# Edits to a minibinder against a bacterial heptose adenylyltransferase

The target is bacterial D-glycero-beta-D-manno-heptose 1-phosphate adenylyltransferase.

Target sequence: MTNLSKSAQEFLEKNKGKKVVFTNGCFDILHSGHVLYLNEAKKQGDVLFLGLNSDNSVRRLKGENRPINKEEDRKYVLENLKAVDFVEIFEEDTPYNLINDVQPDVLVKGGDWAVESIVGHDIVLAKGGEVKSLIFKDGYSTSGIIKSVQGKN

Starting binder sequence: MKGLSKALFKEYEKIIENATTPDDARKAFFELVKKFGLNLSKEQNDLTSYVLQVLADDIDLTLEEIAEQALEGFLKIIAQ

All structures and outcomes here are computed rather than measured, with each effect judged by comparing predicted interfaces.

## 1. P22->D/V51->R/L52->P

The parent, meaning the best design so far, is initially the starting binder. Its P22 rests on target W113, V51 grazes target L61, and L52 makes no lasting contact. Does P22->D/V51->R/L52->P leave predicted binding better or worse?

Far worse, and the mutant cannot be placed reliably on the target. Proline may disrupt the binder's third helix, though any of the edits could contribute.

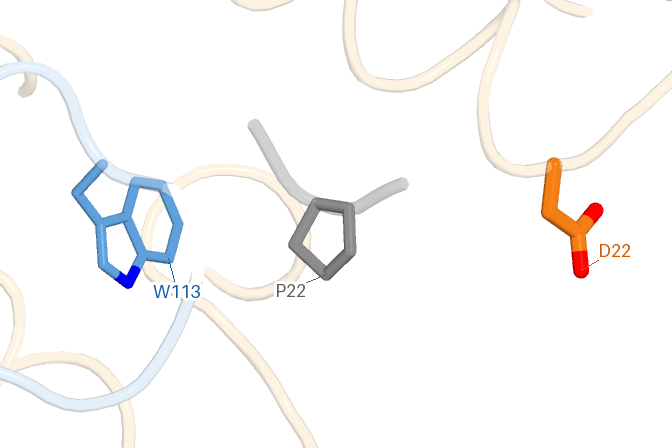
P22->D is overlaid on the parent's pose, with the old side chain gray, the new one orange and target W113 blue. Dashes in these pictures mark polar contacts in a single prediction; the text follows the consensus of the predictions, so the two can differ.

## 2. Y50->R

Binder Y50, in the third helix, hydrogen-bonds to target N24 and N53 and nestles against L61, D93, T94, P95 and V119. If the binder carries Y50->R, is binding expected to strengthen?

No, it is expected to weaken greatly, and no dependable pose emerges. Flexible, charged arginine probably cannot replace an aromatic ring in this partly nonpolar pocket.

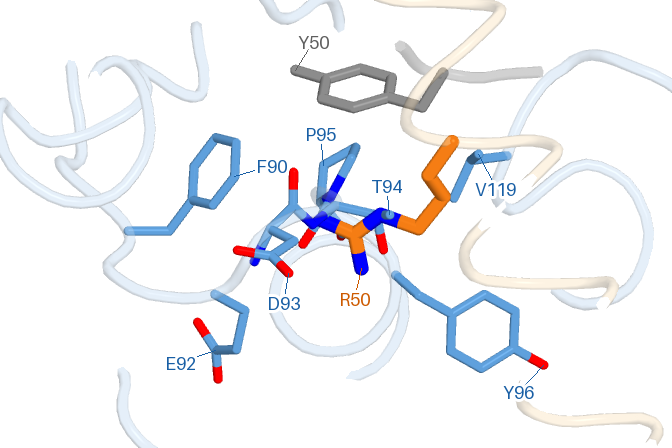
Y50->R is overlaid on the parent's pose near target D93, T94, P95 and V119.

## 3. K42->S

Binder K42, also in the third helix, forms a salt bridge with target D122. Does computed binding rise after K42->S?

No, it falls, and the binder's placement becomes uncertain. Serine is short and neutral, so losing the charge pair is the likely cause.

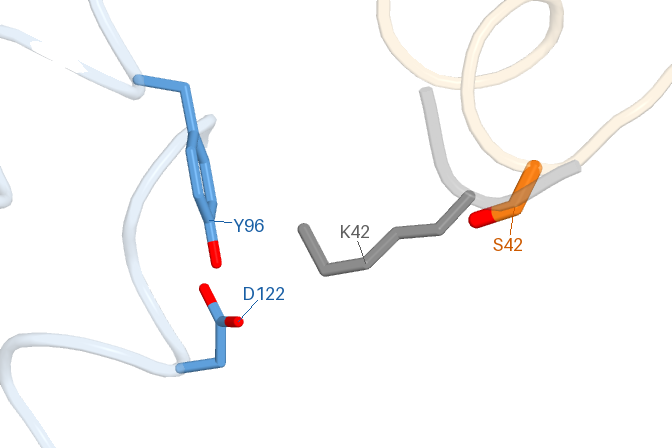
K42->S appears with target Y96 and D122.

## 4. K14->E/R26->K

Binder K14, in the first helix, has no stable target contact, while R26, in the second, lies against target W113 and S117. Is predicted binding better or worse with K14->E/R26->K?

Much worse, with no trustworthy pose. Lysine keeps the charge but lacks arginine's flat end, which may suit tryptophan, although K14->E could also be responsible.

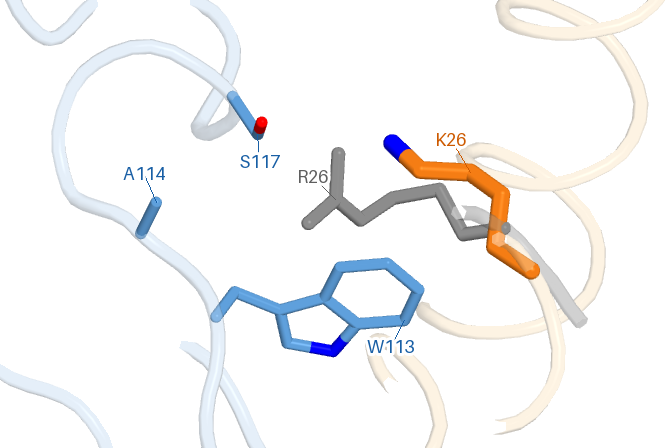
R26->K is shown beside target W113, A114 and S117.

## 5. L47->F/Y50->M/D58->T

Binder L47 touches target D93 and T94, Y50 fills its pocket, and loop residue D58 pairs with target K62 and R66. Would L47->F/Y50->M/D58->T strengthen modelled binding?

No, it weakens sharply, leaving the new contacts unknown. Losing both the tyrosine ring and an acidic partner for two basic residues plausibly hurts, but the effects cannot be separated.

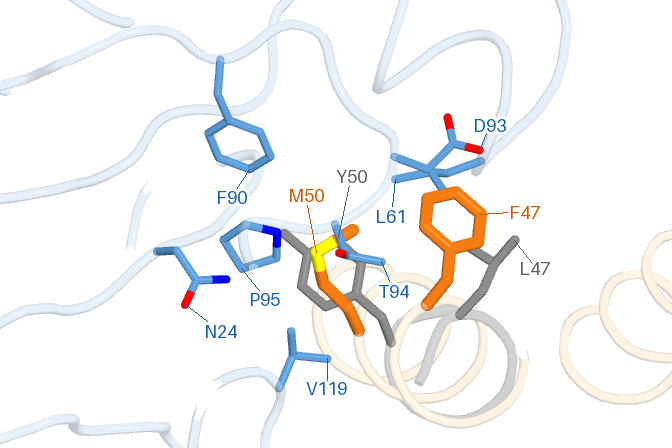
L47->F/Y50->M is overlaid on the parent's pose near target N24, L61, D93 and T94.

## 6. S49->D/V51->I

In the binder's third helix, S49 and V51 only brush target S117 and L61, respectively. Does predicted binding rise after S49->D/V51->I?

No, it falls steeply, and no reliable complex results. The light contacts in the parent do not explain so large a loss.

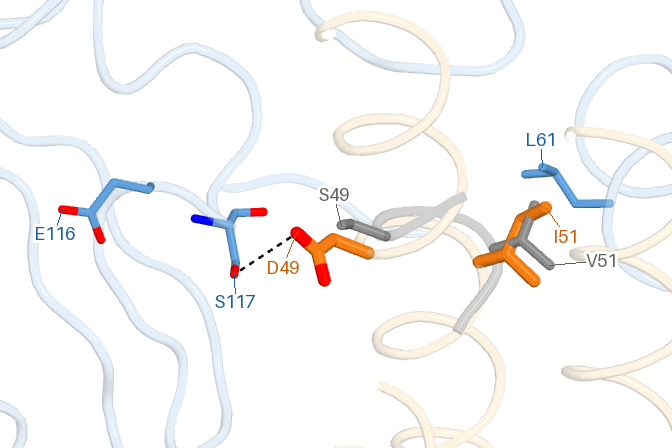
S49->D/V51->I appears with target L61, E116 and S117.

## 7. A56->T/D58->E

Binder A56 sits against target W113, and binder D58 bridges to target K62 and R66. Does A56->T/D58->E make computed binding better or worse?

Worse, and the pose is doubtful. Branched threonine might crowd the tryptophan, or the longer acid might fit its partners less well.

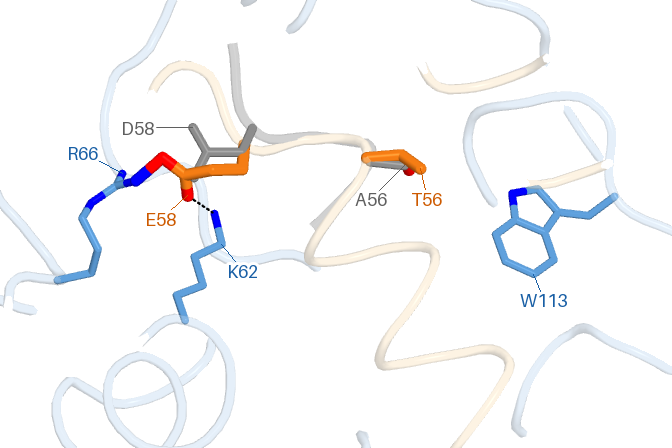
A56->T/D58->E is drawn with target K62, R66 and W113.

## 8. Y50->W/V54->E

Binder Y50 occupies the pocket by target N53 and P95, while binder V54 touches target C26, L61 and K62. With Y50->W/V54->E, would predicted binding get stronger?

No, it weakens instead, without a convincing pose. Tryptophan may be too bulky for the pocket, or glutamate may sit poorly against nonpolar neighbours.

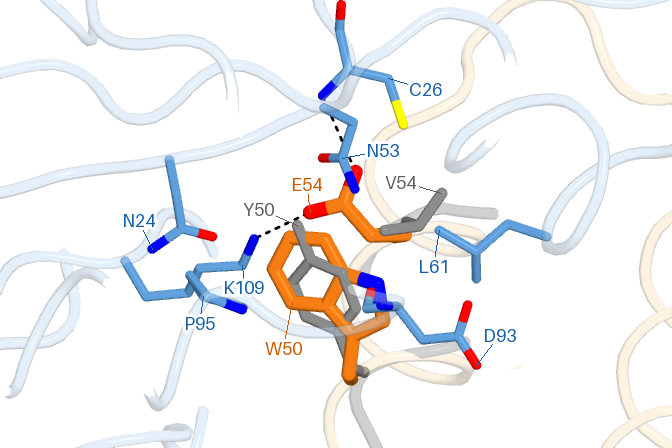
Y50->W/V54->E is shown among target C26, N53, L61 and P95.

## 9. D57->E

Binder D57 ends the third helix and forms a salt bridge with target K109. Does modelled binding rise after D57->E?

Yes, it rises, and this mutant becomes the parent. E57 keeps the bridge, the backbone of binder V54 gains a hydrogen bond to target K62, and binder R26 loses its packing against target W113. The longer acid may let the helix settle more favorably while preserving the charge pair.

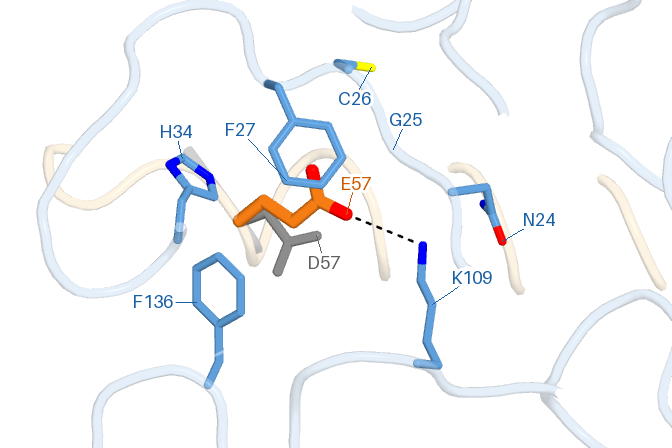
D57->E appears with target G25, C26, F27 and K109.

## 10. D23->E/A25->V/V54->S

In the binder's second helix, D23 touches target W113 and A25 has no regular target partner. Binder V54 lies against target C26, L61 and K62. Is predicted binding better or worse after D23->E/A25->V/V54->S?

Far better, so all three edits carry forward. E23 still touches the tryptophan, V25 gains no partner, and S54 gives up valine's packing but keeps the backbone hydrogen bond to target K62. These contacts do not explain the gain, and no single edit can take the credit.

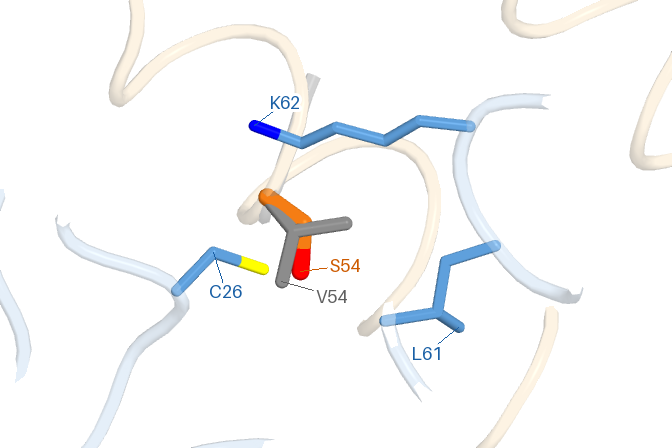
V54->S is shown beside target C26, L61 and K62.

## 11. E23->V/L47->A/Q53->L

Binder E23 meets target W113, and binder L47 meets target D93 and T94. Binder Q53 lies along target K109 and W113 and hydrogen-bonds to S117, both side chain and backbone. Would E23->V/L47->A/Q53->L strengthen computed binding?

No, it weakens greatly, and the binder has no clear placement. Leucine cannot make glutamine's hydrogen bonds and alanine offers less packing surface, so either may contribute.

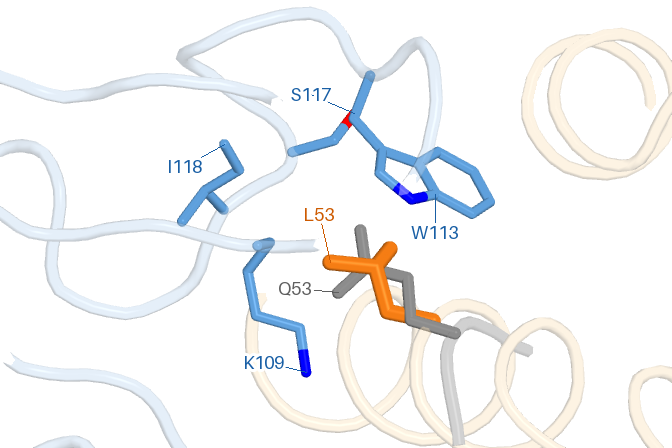
Q53->L is drawn with target K109, W113 and S117.

## 12. K42->I/Y50->E/L52->A

In this parent, K42 contacts target Y96 and D122, Y50 holds its pocket, and L52 leans on target W113. Does predicted binding rise after K42->I/Y50->E/L52->A?

No, it drops a long way, with no credible pose. Likely costs include a lost salt bridge, a charge in place of the pocket's ring and less cover for the tryptophan.

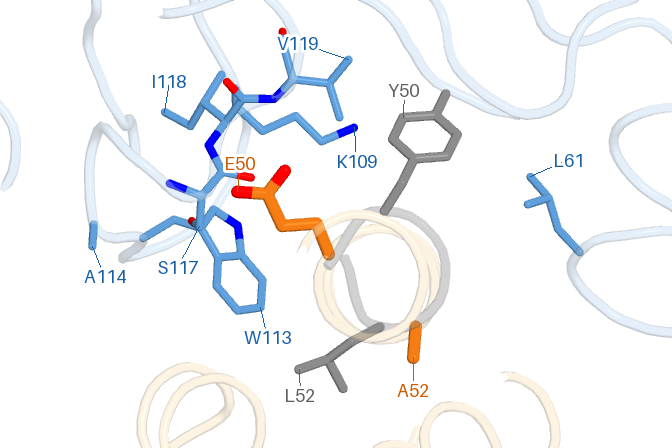
Y50->E/L52->A is overlaid on the parent's pose near target L61, W113 and V119.

## 13. R26->E/L47->G

Binder R26 rests against target W113 and S117, and binder L47 against target D93 and T94. Does R26->E/L47->G leave modelled binding better or worse?

Far worse. E26 still touches target W113 and hydrogen-bonds to S117, but binder Q53 loses its bond to that serine's side chain, and G47 only skims target T94. Glycine probably sacrifices packing and helix stability, while the new acid may compete with the glutamine.

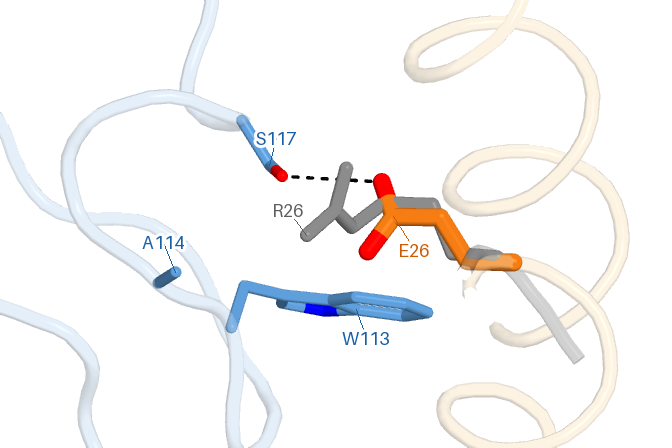
R26->E appears with target W113, A114 and S117.

## 14. F30->K/I59->G

Binder F30, in the second helix, has no persistent target contact, and loop residue I59 touches target H31. If the binder carries F30->K/I59->G, does predicted binding strengthen?

Yes, it strengthens, giving a new parent. K30 forms a salt bridge with target E116, while G59 lets go of the target. Binder D60 now pairs with target R66, and binder D58 hydrogen-bonds through its backbone to target H31, though it also nears the like-charged target D28. The added charge pair, a more flexible loop, or both may explain the gain.

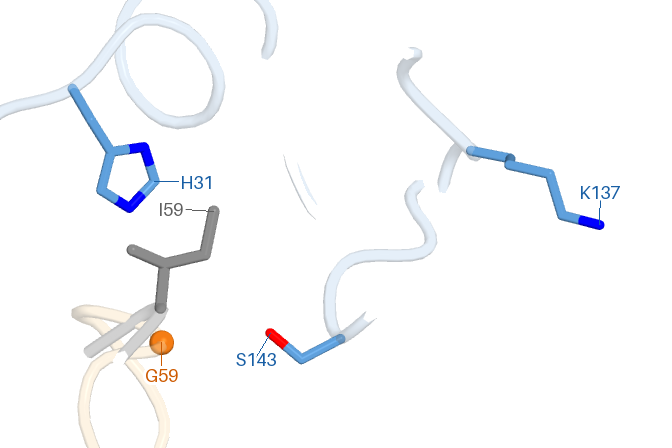
I59->G is shown with target H31, K137 and S143.

## 15. S49->Q

Binder S49 now sits against target S117. Does computed binding rise after S49->Q?

No, it falls. Q49 keeps that contact, and binder D58 even escapes its close approach to target D28, so the contacts offer no explanation. This position may simply prefer a very small side chain.

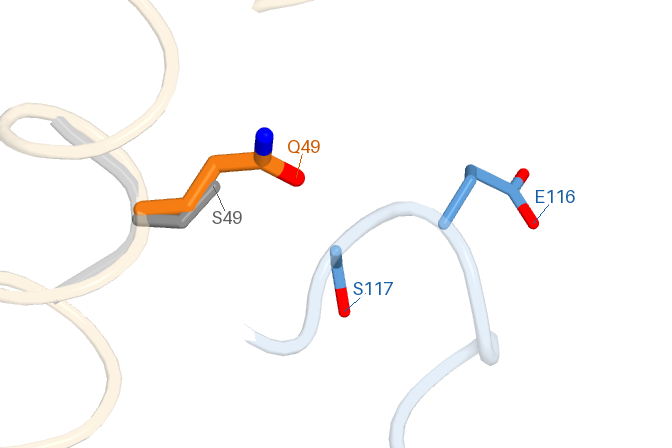
S49->Q is drawn beside target E116 and S117.

## 16. K42->L/D46->Y

Binder K42 touches target Y96 and pairs with D122, while binder D46, one helical turn along, touches target V119. Is predicted binding better or worse with K42->L/D46->Y?

Far worse, even though Y46 spreads over target Y96, I118, V119 and H121 and hydrogen-bonds to H121, D122 and the G120 backbone. L42 hardly reaches target D122, and binder E57 trades its contacts with target G25 and C26 for a salt bridge to K109. The losses apparently outweigh the added contacts.

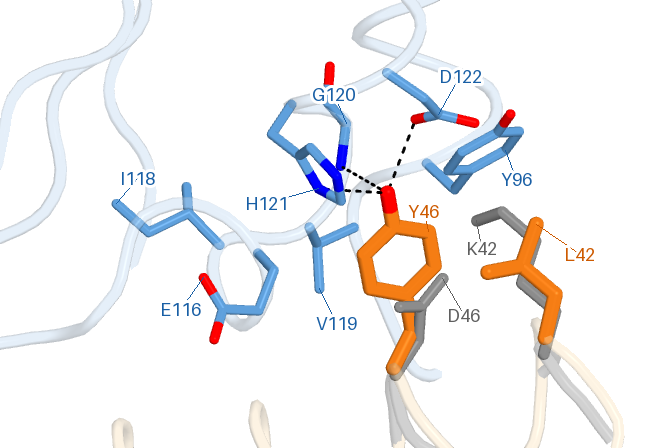
K42->L/D46->Y appears among target Y96, V119, H121 and D122.

## What the predictions favor

Mutant 14 ranks best overall and is predicted to bind far better than the start. It carries D23->E/A25->V/F30->K/V54->S/D57->E/I59->G.

Its sequence: MKGLSKALFKEYEKIIENATTPEDVRKAFKELVKKFGLNLSKEQNDLTSYVLQSLAEDGDLTLEEIAEQALEGFLKIIAQ

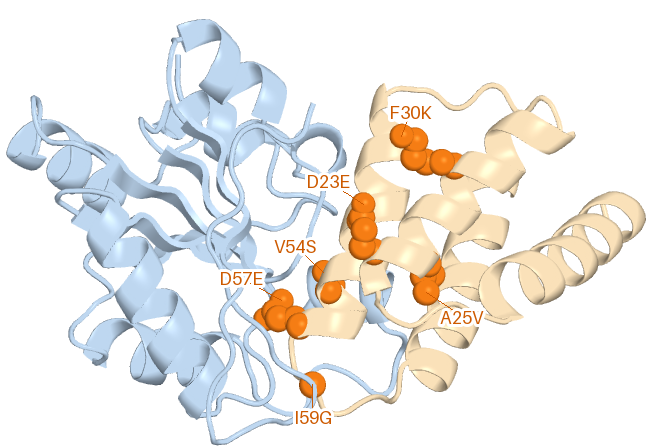
The final complex shows the target in pale blue and the binder in pale orange, with side chains that differ from the start as orange spheres.

The predictions favor tyrosine at binder position 50, in the pocket by target N53, L61 and P95, with L47 packing alongside. Binder Q53 supplies hydrogen bonds to target S117 and joins binder P22, E23, R26, L52 and A56 around target W113.

Around this core, they favor complementary charges: binder R26 and K30 for target E116, binder K42 for target D122, and binder D58 and D60 for the target's basic K62 and R66 patch. Glutamate beats aspartate at binder position 57, where it ultimately hydrogen-bonds to the backbone of target C26 and F27. Small residues at binder positions 54 and 59 accompany gains, though only alongside other edits.

The predictions argue against replacing binder Y50, removing the charge of K42 or enlarging S49. With less certainty, they also disfavor changing binder R26, L47 or Q53, or putting proline or glycine within the third helix.